# Designing a minibinder against IAA acetyltransferase

The target is an IAA acetyltransferase from Bacillales. The binding site spans a helix with several acidic side chains and the loops on either side of it, which mix charged and hydrophobic residues.

Target sequence, possibly one domain of the protein: MTPDQKTEIIREEKFEIVIVGKRDRDLHELIGRLDEELLERYPADEIFGLDFDSPKADETTFAVAYLGSRPVACGAFRPLEEPYAEIKRFFVERDSRKLGIASRMLAYLERKAAEAGHAVMRLETGEAQPEAVGLYSKFGYEVIPAYGEYAGCESSLCMEKKLNNR

Starting minibinder, 83 residues: DIETLARLAKYLPPEERRRLLEILEKIEELAARGLAISPEDEKEFVRLIKKLFKKIKDPFEKNEVFNAFQRVMKEEKKRRESQ

Modelled complex:
């Protein structure tokens, strides 16, 4: 091993989160993999997606995370009634987990929602997803009664957090 | 939604495509009478859609199948609960 090799800095892949349009191909590929995982765990009528053809999709902010040129995660938020927003379509590629990507994406979405004027972030997740529940709890989310379309869905766990970036 | 699933059923092998199309016709026929399909037909519908979903490579068509399937299942659940 030469001295030059010992002083070389191993170049890490650049990590970047980008706001994307609702028709972004990388977004749709990631959402397809999310939906494959959800179909393995839940009955189809207990999975709550996003209709890209609805007016609500036009109000939704979508983001994709990259390691170099490789898309590795996605997430979105949409407005609810004031002062609420809701996280949707949150997913990290299976082979890219445990790298802190989920935490970075969540912090990014919270910051963007606060910048958009939302005071409270809400989400729904499945009770059979303990890593997701753990992440949200670590970020200060608390369990709340099921709301909106999730009311009456026993596999759904709803949570919320007050955003402090006003 | 039925029409979307029928169009994209082309990605299934012929026998399973025919079975899916038959179930879609049953859904329409029974829905006109306010009725849901049988639990047996529902299980087969779900199985066929999961297979279709995995065979589709185009992410936009994959999302179309997923959304159409969810809307159909939501309406089927409403009809079943109204009986």

All structures and binding effects here are model predictions, and experiments might show something different.

The starting binder meets the site with its helices 3 and 4. Helix 3 lies against the target helix around E36 and L39, while helix 4 runs from target R23 and R25 to the loop spanning A44 to D53. Each trial mutates the running best, which is initially the starting design.

## The target loop and the basic patch

Trial 1 makes Q70I in helix 4, where the glutamine hydrogen bonds to the backbone of target A44 and I47. The mutation is predicted to strengthen binding and joins the running best. Isoleucine rests against those same residues, binder M73 reaches target A44, and binder K74 takes over the hydrogen bond to I47, although binder K62 loses its packing against the target helix. The loop probably suits a hydrophobic side chain here, with a neighbor satisfying its backbone.

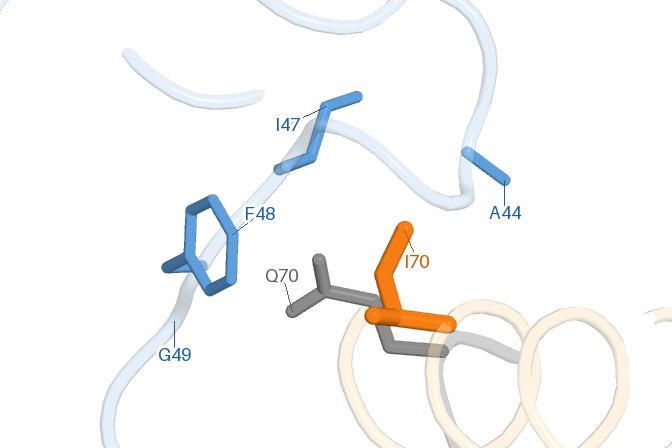
Q70I, with the old side chain in gray, the new one in orange, and target A44, I47, F48 and G49 in blue. Throughout, dashed lines are the polar contacts of just the one model drawn; the text follows the consensus of the predictions, so the two can differ.

In trial 2, F60R replaces a ring that lies against target R23, R25 and H28. Predicted binding weakens sharply, so F60 stays. The arginine forms a salt bridge with target D53 but sits near the positive R23, and binder P59 loses touch with R25. Lost ring packing and charge repulsion likely outweigh the new ion pair.

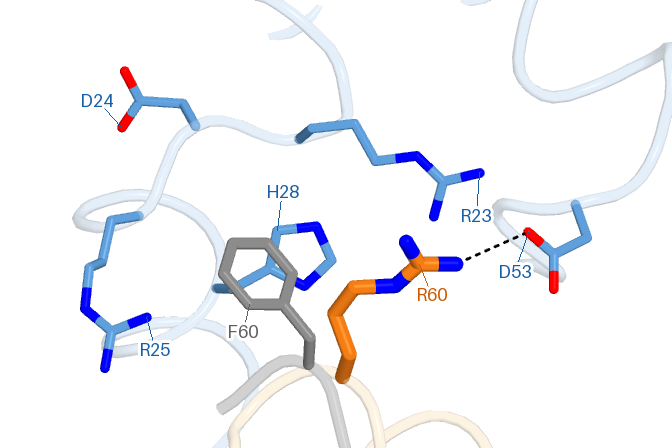
F60R beside target R23, R25, H28 and D53.

## The target helix and its surroundings

Trial 3 combines F53K+K54N+D58E. Binder F53 covers target G32, D35, E36 and L39, while K54 only grazes E36 and E40, as D58 does R25. The set is predicted to weaken binding greatly and is dropped. E58 forms a salt bridge with target R25, but neither K53 nor N54 holds a lasting contact, and binder K50 comes away from target L39. Uncovering L39 may contribute, though the mutations cannot be judged separately.

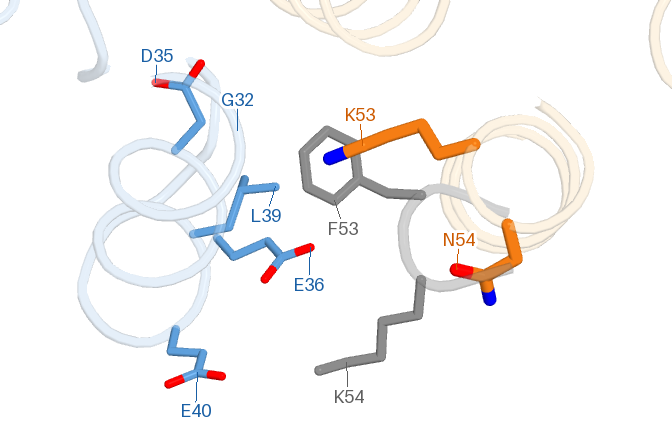
F53K+K54N opposite target G32, D35, E36, L39 and E40.

Trial 4 is K50R+F69P+R71P. Binder K50 touches target L39, F69 touches L39 and A44, and R71 forms a salt bridge with D51. Modelled binding is far weaker, and the running best stands. The variant cannot be placed reliably on the target, so its contacts are unknown. Proline lacks the backbone NH that a helix relies on, making disruption of helix 4 a plausible cause.

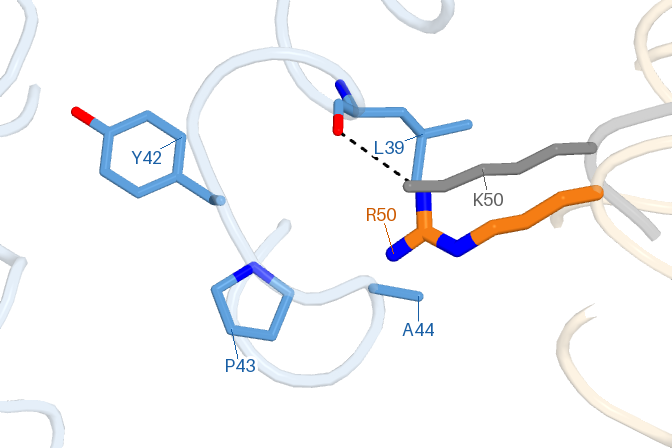
K50R near target L39, Y42, P43 and A44.

Trial 5 introduces F53L+N63Y+F69Q. Beforehand, binder F53 lies along the target helix, N63 meets target F52, and F69 meets L39 and A44. Together the mutations weaken predicted binding by a wide margin, and none is kept. Y63 fits against target I31, D35, L50 and F52 and hydrogen bonds to the L50 backbone, while L53 and Q69 only skim the surface. Looser packing around L39 or the cost of accommodating tyrosine could be responsible.

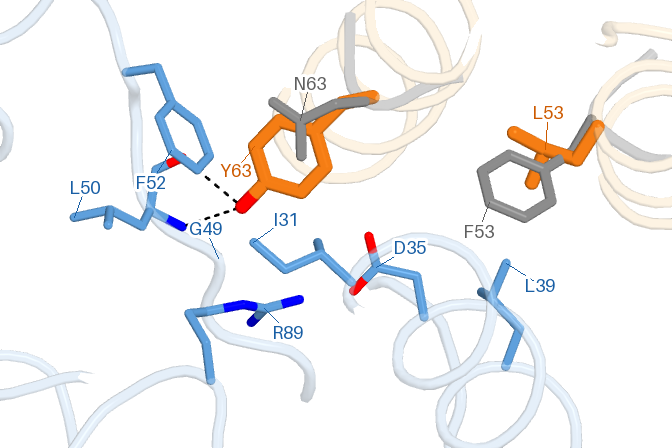
N63Y+F53L among target I31, D35, L39, L50 and F52.

## The periphery

Trial 6 makes E29A in binder helix 2, at a position with no persistent target contact. Predicted binding is essentially unchanged, and the glutamate stays. Alanine does not engage the target either, which probably explains the indifference.

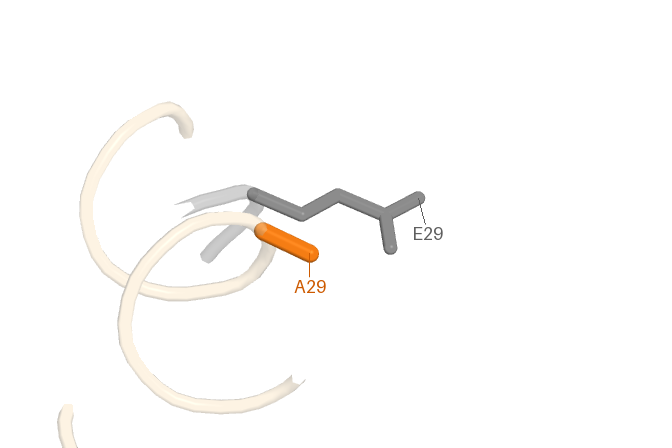
Binder E29A, with no target residue near enough to draw.

In trial 7, K77R changes a lysine that leans on target D45 and forms a salt bridge with it. Computed binding holds about level, so the running best keeps K77. Arginine preserves both interactions, and binder K74 picks up contact with target F48. Either long, positive side chain seems to suit this acidic edge.

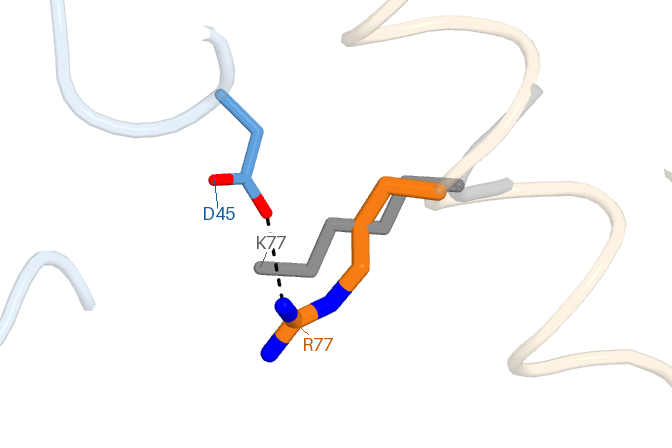
K77R next to target D45.

## Aromatic contacts along the target helix

Trial 8 tests F66W, where the phenylalanine sits against target D35, L39 and I47. The mutation is predicted to weaken binding severely and is discarded. Tryptophan retains those partners and adds a hydrogen bond to D35. Around it, however, binder F53 loses target L39, I70 loses A44, and K74 loses its bond to the I47 backbone. The larger ring system probably pushes its neighbors out of position.

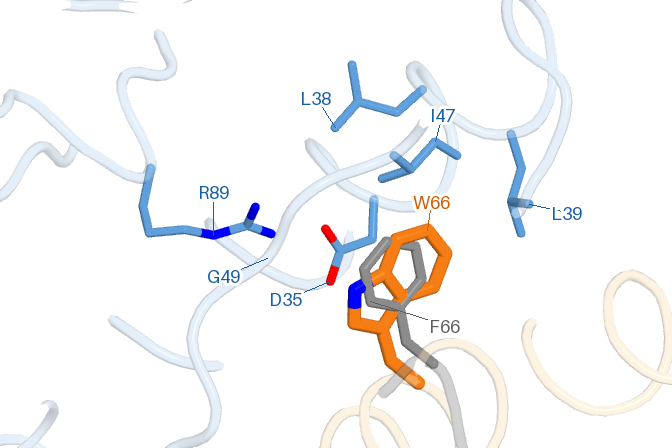
F66W with target D35, L38, L39, I47 and R89.

Trial 9, F60D, removes the ring that contacts target R23, R25 and H28. Binding is predicted to weaken, and F60 again stays. Aspartate only brushes H28. Farther away, binder F69, I70 and M73 leave target A44 while new contacts form with target Y42, suggesting a shifted binder. Since both charges fare worse than phenylalanine, this basic patch appears to favor a flat packing surface over charge pairing.

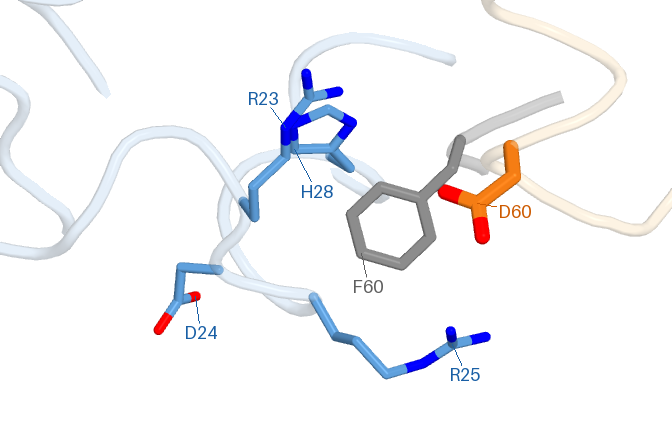
F60D facing target R23, D24, R25 and H28.

Trial 10 applies F53M to the ring spanning target G32, D35, E36 and L39. There is no appreciable change in predicted binding, and F53 is retained. Methionine keeps only the L39 contact, while binder K62 settles against target G32. The broad footprint of the ring therefore seems dispensable.

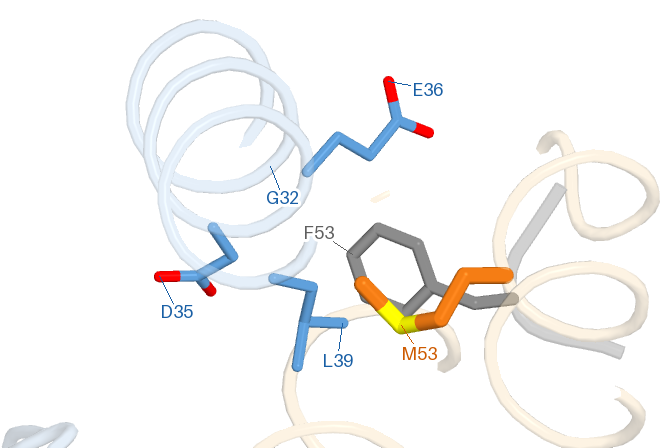
F53M alongside target G32, D35, E36 and L39.

## Helix 4 across the site

Trial 11 brings in I49G+E64K+F69L. Binder I49 and E64 have no stable target partners, and F69 rests on target L39 and A44. The combination strengthens predicted binding and becomes the running best. K64 forms a salt bridge with target D53, L69 lightly touches L39, and G49 stays out of contact. Binder D58 also pairs with target R25, I70 reaches F48, and M73 reaches D45. Reversing the charge near D53 is a plausible source of the gain, but no variant isolates it.

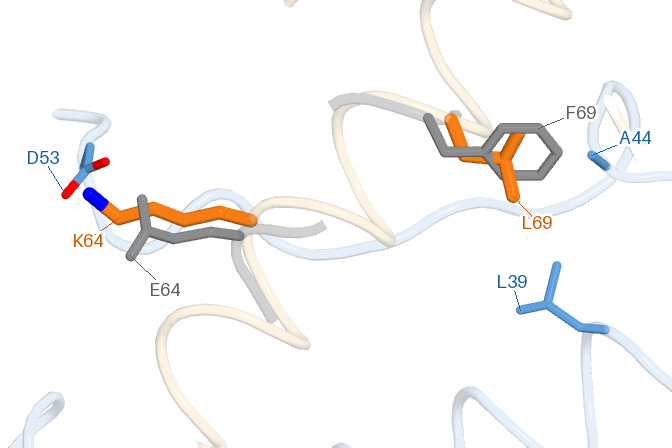
F69L+E64K with target L39, A44 and D53.

Trial 12 makes K50W+F60D+N63L. Binder K50 lies against target L39 and hydrogen bonds to its backbone, F60 covers R23, R25 and H28, and N63 touches F52. A large weakening of binding is predicted, so the set is not carried forward. No dependable binding arrangement emerges to explain the result. F60D is unfavorable alone in trial 9 and likely contributes, though the other mutations may add to the loss.

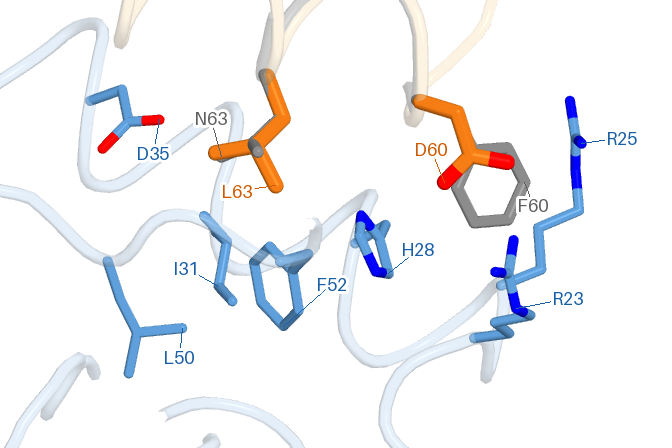
N63L+F60D laid onto the earlier design's pose, near target R23, R25, H28, L50 and F52.

Trial 13 combines F66N+I70L+K74Y. Binder F66 contacts target D35, L39 and I47, and I70 contacts A44, I47 and F48. Binder K74 lies against target D45 and F48 and hydrogen bonds to the backbone of D45 and I47. Predicted binding is much weaker, leaving the running best in place. N66 hydrogen bonds to D35 but gives up L39 and I47, L70 loses F48, and Y74 touches only F48. Lost hydrophobic packing and lost backbone bonds are both likely causes.

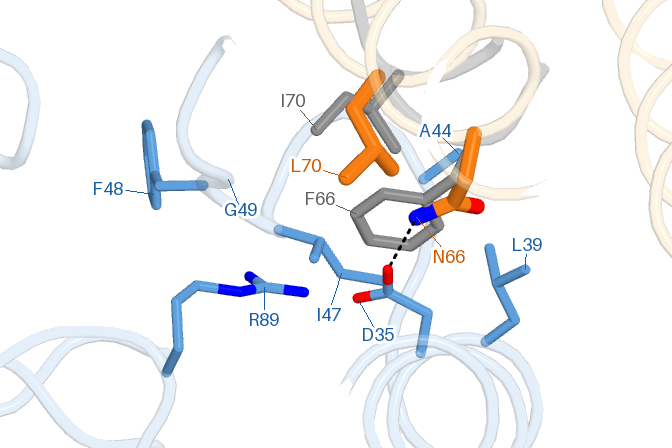
I70L+F66N beside target D35, L39, A44, I47 and F48.

Trial 14 is E42Y+M73A+K78R. Of the original binder residues, only M73 has a consistent hold on the target, at A44 and D45. The set is predicted to strengthen binding, and all three mutations enter the running best. A73 keeps both partners despite its size, binder Y42 grazes target D45, and R78 remains free. Binder I70 loses target A44. The contacts alone do not explain the gain.

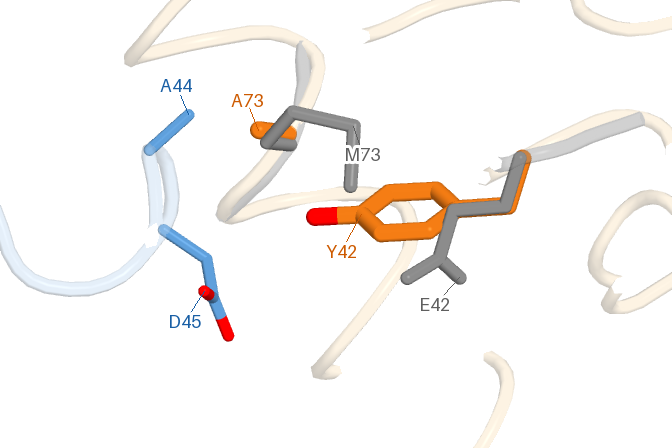
M73A+E42Y near target A44 and D45.

Trial 15 makes the single reversion A73M, at the alanine touching target A44 and D45. It weakens modelled binding greatly, so A73 stays. Methionine touches only A44, binder I70 and K74 both lose target F48, and K74 loses its bond to the D45 backbone. This isolates a benefit of alanine in the present background, probably because a small side chain lets helix 4 sit close to the loop.

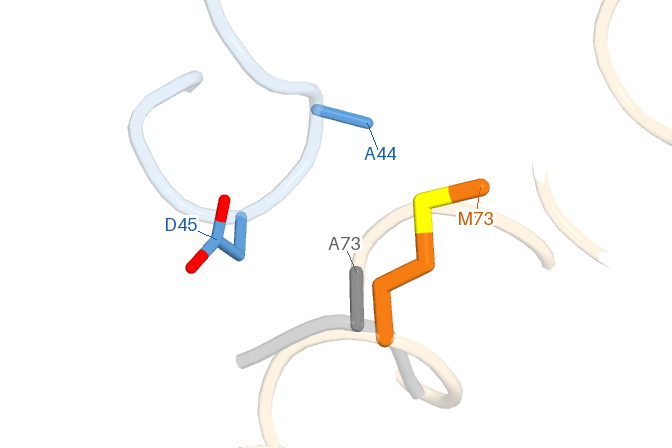
A73M against target A44 and D45.

Trial 16 introduces F53A+F66Y+N67D. Binder F53 contacts target D35, E36 and L39, F66 contacts D35, L39 and I47, and N67 hydrogen bonds to the L50 backbone. Predicted binding comes out about the same, and the mutations are not adopted. A53 falls out of reach, while Y66 leaves I47 and covers G32, D35, E36 and L39, including the surface F53 vacates. D67 sits near the like charge of target D35. Tyrosine may compensate for the missing ring, so the level result could conceal opposing effects.

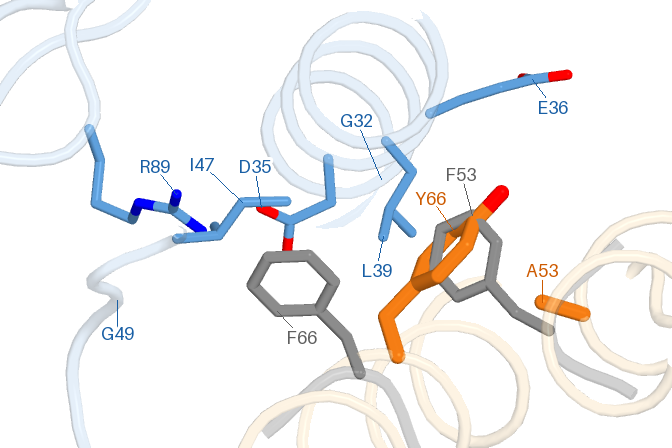
F66Y+F53A with target G32, D35, E36, L39 and I47.

## The interface as a whole

The overall best design comes from trial 14 and carries E42Y+I49G+E64K+F69L+Q70I+M73A+K78R. It is predicted to bind far more strongly than the starting design, and its interface is modelled with confidence.

Final sequence: DIETLARLAKYLPPEERRRLLEILEKIEELAARGLAISPEDYKEFVRLGKKLFKKIKDPFEKNKVFNALIRVAKEEKRRRESQ

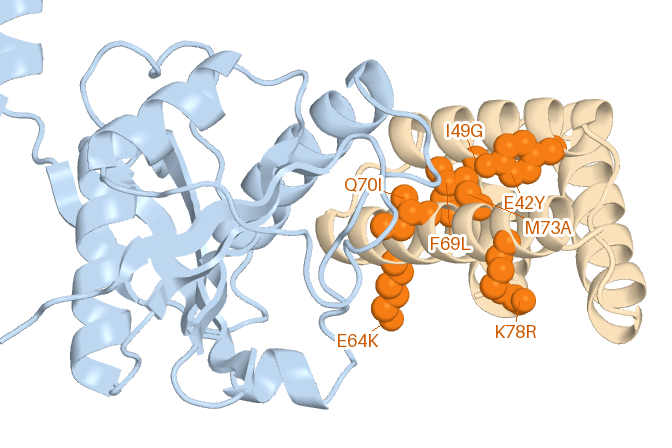
The final complex, with the target in pale blue, the binder in pale orange, and side chains that differ from the start as orange spheres.

Against the target loop from A44 to F48, the predictions favor a hydrophobic isoleucine at binder position 70 and a small alanine at 73, each supported by a single mutation. Binder K74 supplies hydrogen bonds to that loop's backbone. Positive side chains face the target's aspartates, with K64 at D53, R71 at D51, and either lysine or arginine at 77 facing D45, although the worth of each salt bridge is not isolated.

Along the target helix, the predictions favor phenylalanine at binder position 60, against target R23, R25 and H28, and a single aromatic ring at 66, against D35 and L39. Binder K50 and F53 also cover L39. Position 53 is more forgiving, accepting methionine, or alanine when accompanied by F66Y+N67D.

The predictions disfavor arginine or aspartate at 60, tryptophan at 66, methionine at 73 in the final background, and probably proline in the middle of helix 4. On this target, an added hydrogen bond or salt bridge is not expected to pay off when it costs the surrounding packing.